The target was a KH domain-containing protein from Spiroplasma.

Target sequence: MYIDELTKLIEPLINKEDSILFYEIRQLPSLEQDIVNLLVMCHQEIFGHVVGKNGQVANSLRKLINLRSAIDYKKVNLTFELL

Starting antibody Fv, numbered sequentially along each chain: VH: EVQLQESGPSLVKPSQTLSLTCSVTGDEFYSTGGSWIRKFPGNKLEYMGYIVYDGDTYYHPSLKSRISITRDTSKNQYYLQLNSVTTEDTATYYCASALGVVWGAGTTVTVSS VL: DIVLTQSPATLSVTPGDSVSLSCRASQSIKDDLHWYQQKSHESPRLLIKYASTLMSGIPSRFSGSGSGTDFTLSINSVETEDFGMYFCQQLKSFPFTFGGGTKLEIK

A model of the two together, with the target as the first chain:
């Protein structure tokens, strides 16, 4: 559910043919049912577009996905790493 | 290119606290979460725990009472603190990305009197 | 905790031989298994993610197969730089445990 929503937010940032080959989103275990831990792994060449200078894009992605998750009474944590 | 580098003491006395730093470097790289993994003498690896960007942590059950992983996003660093060490904590300590795509070079820590 | 059992513990081969390394999980982990290589005085290097996906920059002589509980890392025509330790790691549930390793050494 939230992986699909996050994918919709990330795809416009990449501007690559076959963009799915450049990143992967995975859910990591959480100790609490209302917390969703998502790991976004990006190839080095798109990492700056997804995270942005000083993390500005990443923080906007966090705000947007949490607007969606608040409807379900959940919090989504986003962590960005290299693929 | 992202690089991880461990730093800290190579010798710690029993009962003391082991403190290590992982420095994350790379132009325009935004600091992320990370993990600590150690390799014992005899080639056994243990995933000690990880920290997500928001600061939430997940620790190996056998270490939960004495481990702390923290981070400072302004410095692009995260830290390991392991309290009350014994000789059984002698190992090479690595910082790494959560799923092991990127690893630091490792730092060997010996716990002895 | 999910236990990963690697076999054999040591595998002695001549360069040019083809080999298979086994990793078996104590319960199903689907395809949530990574393979790492670690040479002397180096950090681990991720070779294979998710049981069968070769990482960029890893030679095509390496391949991975399996799902569920039985996994295999294959090296077609071992080269001298391939000698060292090989570890599997499961990523299905925390803690993300490792196997005990297989040492690949020259005969």
């Amino acid at each position: 559910m939230y992986i699909d929503e996050l994918t919709k937010l990330i795809e416009p940032l990449i501007n690559k043919e076959d963009s799915i080959l450049f990143y992967e989103i995975r859910q990591l275990p959480s100790l609490e049912q209302d917390i969703v831990n998502l790991l976004v792994m990006c190839h080095q060449e798109i990492f700056g577009h997804v995270v942005g200078k000083n993390g500005q894009v990443a923080n906007s992605l966090r705000k947007l996905i949490n607007l969606r998750s608040a409807i379900d009474y959940k919090k989504v944590n986003l962590t960005f790493e290299l693929l | 290119e992202v690089q991880l580098q461990e730093s800290g003491p190579s010798l710690v006395k029993p009962s003391q606290t082991l403190s290590l730093t992982c420095s994350v470097t790379g132009d325009e790289f935004y600091s992320t979460g990370g993990s600590w993994i150690r390799k014992f003498p005899g080639n056994k690896l243990e995933y000690m725990g990880y920290i997500v960007y928001d600061g939430d942590t997940y620790y190996h059950p056998s270490l939960k009472s004495r481990i702390s992983i923290t981070r400072d996003t302004s410095k692009n660093q995260y830290y390991l603190q392991l309290n009350s060490v014994t000789t059984e904590d002698t190992a090479t300590y690595y910082c790494a990305s959560a799923l092991g795509v990127v690893w630091g070079a490792g730092t060997t820590v010996t716990v002895s009197s | 905790d999910i236990v990963l059992t690697q076999s054999p513990a040591t595998l002695s081969v001549t360069p040019g031989d083809s080999v298979s390394l086994s990793c078996r999980a104590s319960q199903s982990i689907k395809d949530d298994l990574h393979w790492y290589q670690q040479k002397s005085h180096e950090s681990p290097r991720l070779l294979i993610k998710y049981a069968s996906t070769l990482m960029s920059g890893i030679p095509s002589r390496f391949s991975g197969s399996g799902s569920g509980t039985d996994f295999t890392l294959s090296i077609n025509s071992v080269e001298t730089e391939d000698f060292g330790m090989y570890f599997c790691q499961q990523l299905k549930s925390f803690p993300f445990t490792f196997g005990g390793g297989t040492k690949l050494e020259i005969k």

All structures were modeled rather than measured, so every effect on binding is a prediction.

## Variant 1

The substitution was G to A at VH position 33, in CDR-H1, where glycine grazed target T79 and E81. The variant ranked lower than the starting design, which remained the incumbent. No reliable binding pose emerged, perhaps because even a methyl group crowded this spot.

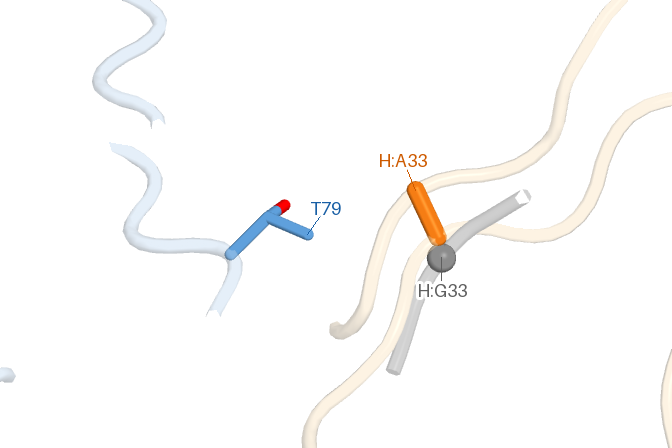
G to A at VH position 33 near target T79, with the old side chain gray, the new one orange and target residues blue. Dashes in these pictures mark polar contacts in a single prediction; a bond that most other predictions lack is treated as absent in the text.

## Variant 2

G to S at VH position 33 was paired with L to I at VL position 91, in CDR-L3. G33 lay against target T79 and E81, and the L91 backbone hydrogen-bonded to target R26. The predicted effect was strongly negative. The complex could not be modeled confidently, and neither substitution could be singled out.

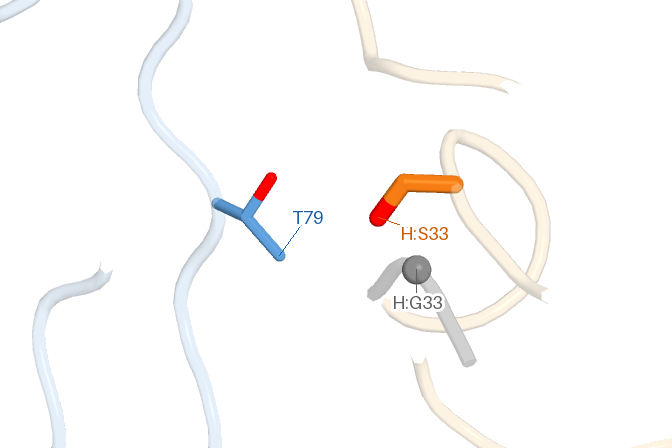
G to S at VH position 33, near target T79.

## Variant 3

This variant combined V to R at position 52 and D to S at position 54 in VH CDR-H2. V52 brushed target N37, N77 and T79, while D54 formed a salt bridge with target K75 and packed against N77. It ranked far lower, with no dependable pose. Adding a positive charge and removing a negative one near K75 may both have hurt.

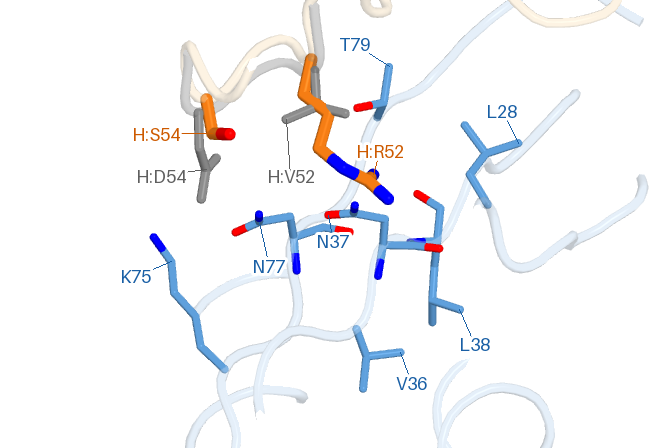
V to R at VH position 52 and D to S at 54, overlaid on the earlier design's pose near target N37, K75, N77 and T79.

## Variant 4

Y to S at VH position 30 replaced a CDR-H1 ring that rested on target V51 and G55. The variant outperformed the starting design in silico and became the incumbent. S30 made no persistent target contact, but VH D56 gained a hydrogen bond to target N37. Removing the ring may have let the neighboring loops settle more favorably.

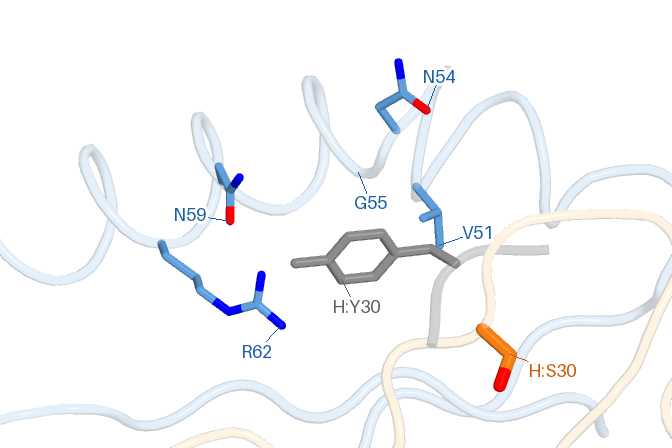
Y to S at VH position 30, near target V51, G55 and N59.

## Variant 5

G to A at VH position 33 was tested with VH S30 in place, the glycine still skimming target T79 and E81. It was predicted to bind much worse. The pose was again uncertain, suggesting that S30 had not made room for alanine.

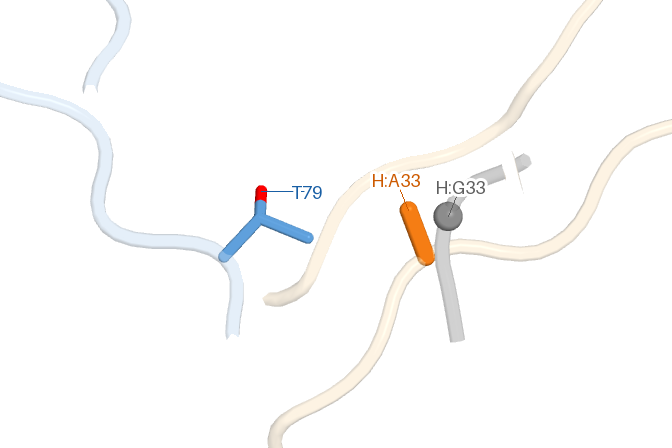
G to A at VH position 33, beside target T79.

## Variant 6

S to K at VH position 97 altered a CDR-H3 residue in marginal contact with target E81. The substitution was predicted to be strongly deleterious, and no credible pose was obtained. Although lysine could complement glutamate, its long side chain may not have fitted at the base of the loop.

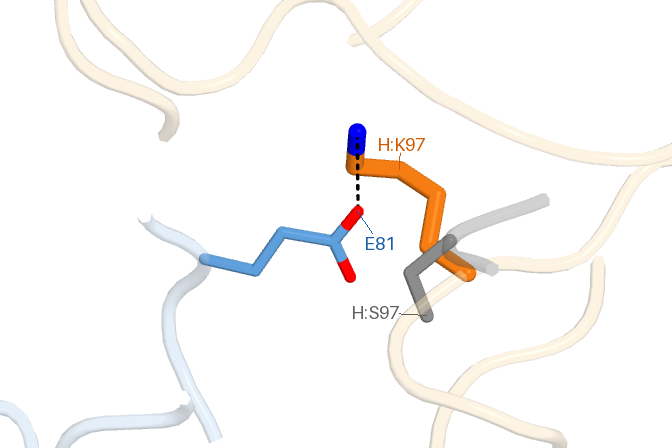
S to K at VH position 97, near target E81.

## Variant 7

T to S at VH position 32, in CDR-H1, accompanied F to W at VL position 94, in CDR-L3. In the incumbent, T32 had no stable target contact and F94 only grazed target P29. The variant ranked higher, and both substitutions were carried forward.

W94 packed against target L31, and S32 lightly touched T79 and F80. VH S31 gained a backbone-to-backbone hydrogen bond with target F80. VH Y58 packing shifted from target P29 to N37, and VH D56 lost its bond to N37. The larger indole plausibly added hydrophobic contact, though this comparison could not apportion credit.

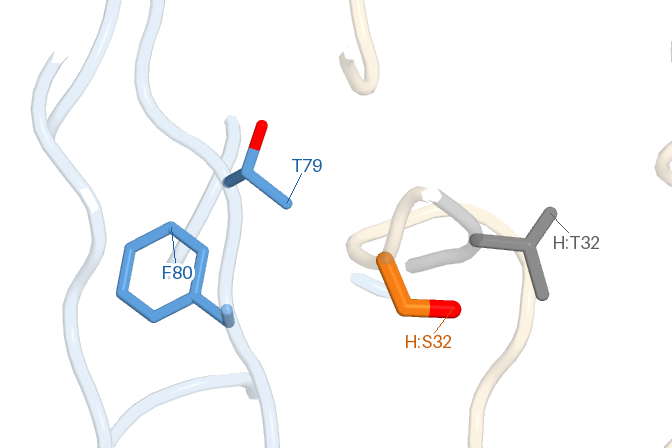
T to S at VH position 32, near target T79 and F80.

## Variant 8

G to A at VH position 33 was applied to the new incumbent, whose glycine just reached target T79 and E81. It underperformed by a wide margin in silico. Here A33 packed against T79, so added contact brought no benefit. Close approach to this target strand, or the loop's backbone shape, probably required glycine.

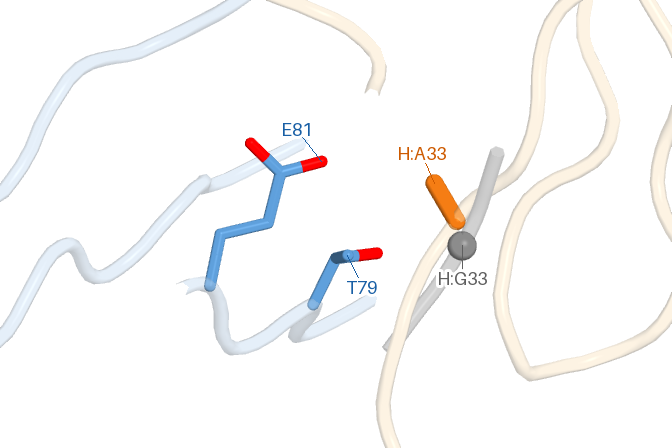
G to A at VH position 33, near target T79 and E81.

## Variant 9

V to L at VH position 101 enlarged a CDR-H3 side chain that leaned on the target's terminal L83. The predicted effect was negative. Leucine kept the same partner, so the contacts did not explain the decline.

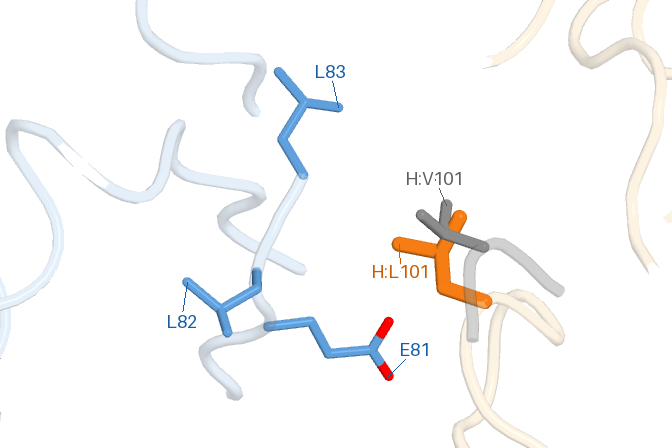
V to L at VH position 101, near target E81, L82 and L83.

## Variant 10

D to P at VL position 32, in CDR-L1, replaced an aspartate salt-bridged to target R26. The variant ranked far below the incumbent. Proline made no lasting target contact, although VL Y50 now packed against R26 and VH S32 hydrogen-bonded to the target F80 backbone. These gains apparently could not replace the charge pair.

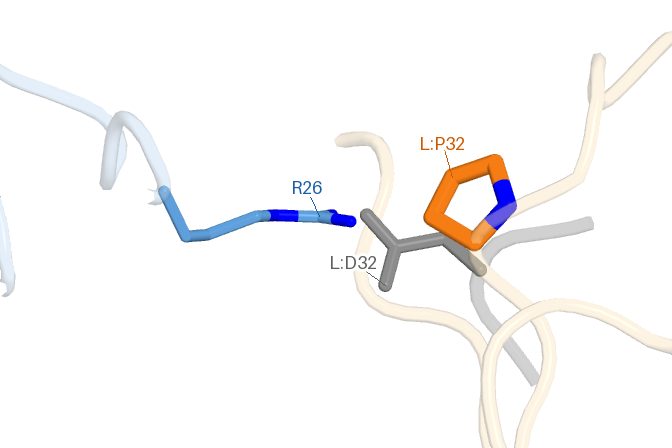
D to P at VL position 32, near target R26.

## Variant 11

S to T at VH position 32 was combined with L to Y at VL position 91. S32 brushed target T79 and F80, and the L91 backbone hydrogen-bonded to target R26. Predicted binding was worse. T32 kept the same light contacts, whereas Y91 only grazed R26, against which VL Y50 now packed. The lost hydrogen bond was a possible cause, but neither substitution was tested alone.

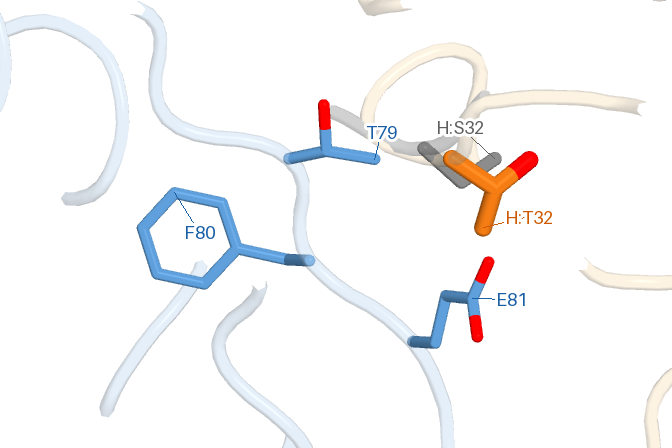
S to T at VH position 32, near target T79, F80 and E81.

## Variant 12

The substitution was Y to W at VH position 58, in CDR-H2. The tyrosine lay against target S30, L31 and N37 and hydrogen-bonded to N37. The change was predicted to be highly deleterious. Tryptophan retained S30 and L31 but lost N37, while VH S32 gained a hydrogen bond to the target F80 backbone. The indole probably could not reproduce the phenol's polar contact.

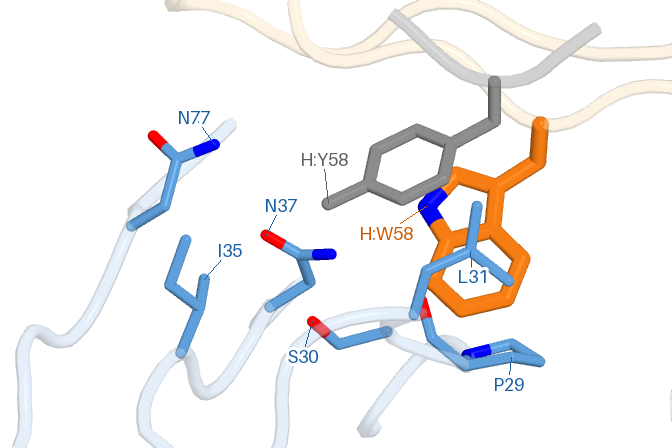
Y to W at VH position 58, near target S30, L31 and N37.

## Variant 13

D to M at VL position 32 exchanged the salt-bridge partner of target R26 for a flexible, neutral residue. The variant ranked much lower. Methionine found no steady partner, VL L91 lost its backbone bond to R26, and VL Y50 traded its hydrogen bond and packing with target E24 for packing against R26. Together with the proline result, this suggested a need for negative charge near R26.

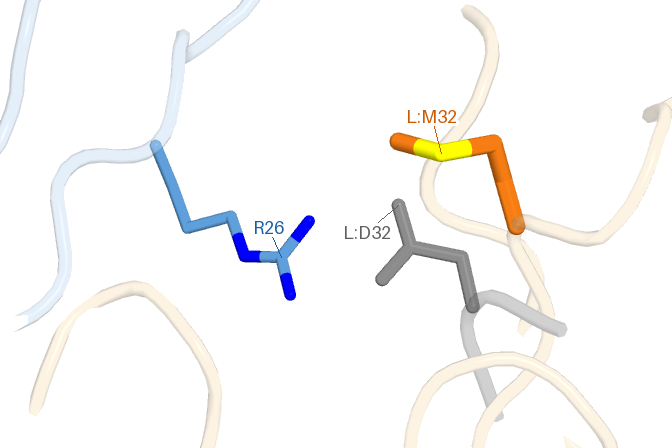
D to M at VL position 32, near target R26.

## Variant 14

W to F at VL position 94 restored the starting residue where tryptophan had packed against target L31. The predicted effect was strongly negative. Phenylalanine merely brushed target P29, apparently too small to reach L31. Because VH S32 was retained, this result supported W94 as a contributor to the gain in variant 7.

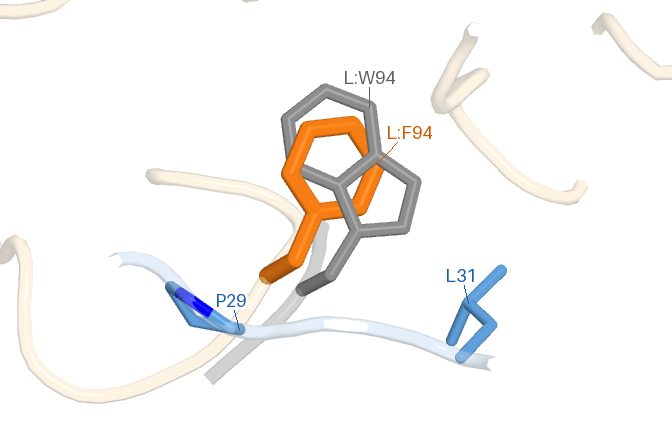
W to F at VL position 94, near target P29 and L31.

## Variant 15

D to E at VH position 54 lengthened an acidic residue that, in the incumbent, packed against target N77. The variant was predicted to bind far better and became the incumbent. E54 kept N77, packed and formed a salt bridge with target R62, and hydrogen-bonded to the target L78 backbone. The extra methylene likely brought the carboxylate within reach of both.

Elsewhere, VH L99 gained a backbone hydrogen bond to target E81, VL D31 a salt bridge with R26, and VL K49 packing against L83. VH V2 lost target L82, and VH Y53 lost its packing and backbone bond with T79.

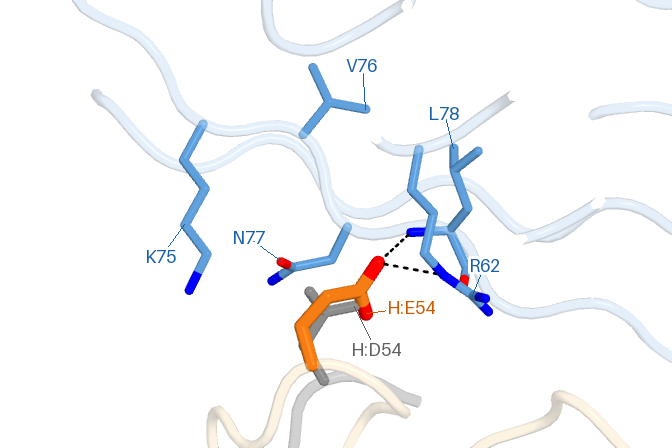
D to E at VH position 54, near target R62, N77 and L78.

## Variant 16

Y to V at VH position 50 shortened a CDR-H2 residue that had touched target L28 and P29 at the start but had no persistent contact in the incumbent. The variant underperformed in silico. Valine likewise made no stable contact, and VH A98 lost its backbone bond to target E81. New interactions, including VH L99 with target L39 and a VL D32 salt bridge with R26, evidently did not compensate.

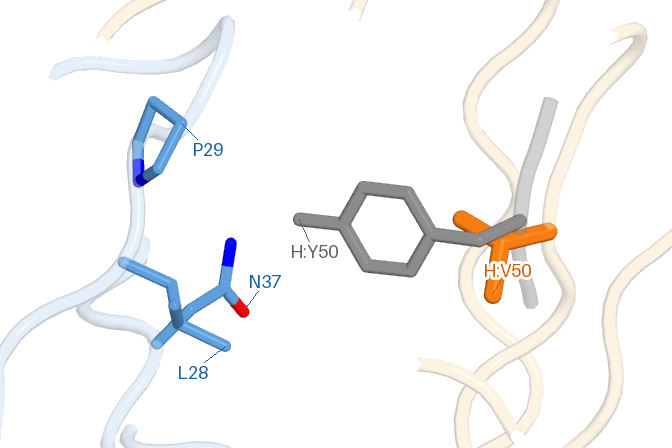
Y to V at VH position 50, near target L28, P29 and N37.

## Variant 17

Y to E at VH position 50 put a charge in place of the same ring, which lacked a steady target partner. It ranked far lower. Glutamate found no partner either. VH A98 and L99 lost their backbone bonds to target E81, and L99 moved from target M41 to L39, although VL D32 paired with R26. Both replacements suggested that the tyrosine supported the binding site indirectly.

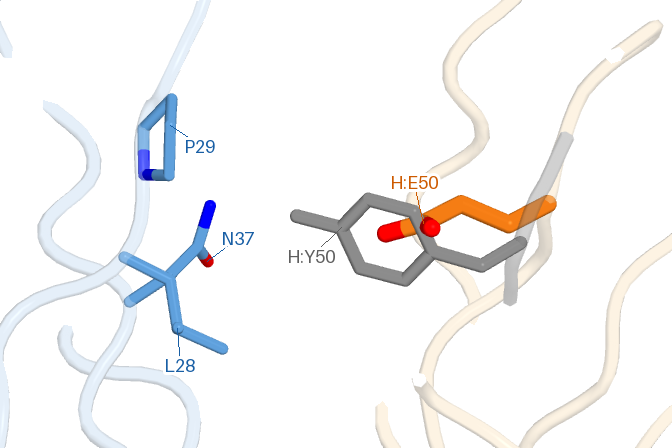
Y to E at VH position 50, near target L28, P29 and N37.

## Final design and target preferences

Variant 15 was the best overall, ranking far above the starting design with a confidently modeled interface. It carried Y to S at position 30, T to S at 32 and D to E at 54 in VH, and F to W at position 94 in VL.

Final sequences: VH: EVQLQESGPSLVKPSQTLSLTCSVTGDEFSSSGGSWIRKFPGNKLEYMGYIVYEGDTYYHPSLKSRISITRDTSKNQYYLQLNSVTTEDTATYYCASALGVVWGAGTTVTVSS VL: DIVLTQSPATLSVTPGDSVSLSCRASQSIKDDLHWYQQKSHESPRLLIKYASTLMSGIPSRFSGSGSGTDFTLSINSVETEDFGMYFCQQLKSWPFTFGGGTKLEIK

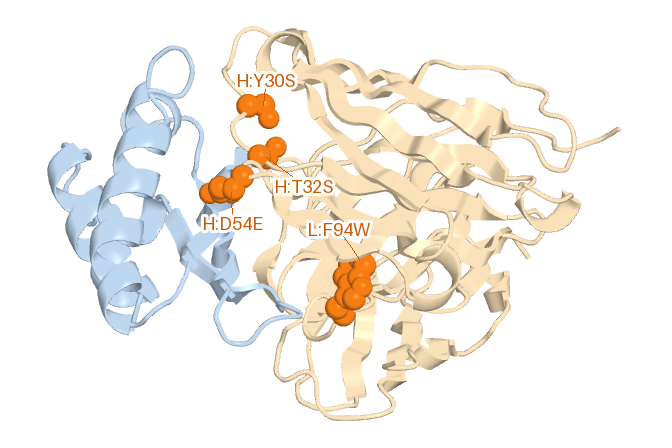
The final complex, with the target pale blue, the binder pale orange and side chains differing from the start as orange spheres.

The predictions favored acidic residues facing the target's basic ones: glutamate at VH 54 to reach R62, VH D56 opposite K75, and CDR-L1 aspartate near R26. That last pairing used VL D31 in the final model, though replacing D32 had been costly earlier. Tryptophan at VL 94 suited the target's P29 and L31, and tyrosine at VH 58 combined packing on that loop with a hydrogen bond to N37. Untested but present were the VL K49 salt bridge with target E24 and the backbone bonds from VH A98 and L99 to target E81.

In VH, the models also preferred serine over tyrosine at 30, glycine at 33, tyrosine at 50 and valine over leucine at 101. They disfavored lysine at VH 97, tryptophan at VH 58, neutral replacements for VL D32 and added bulk at VH 33, against the target strand bearing T79 and E81.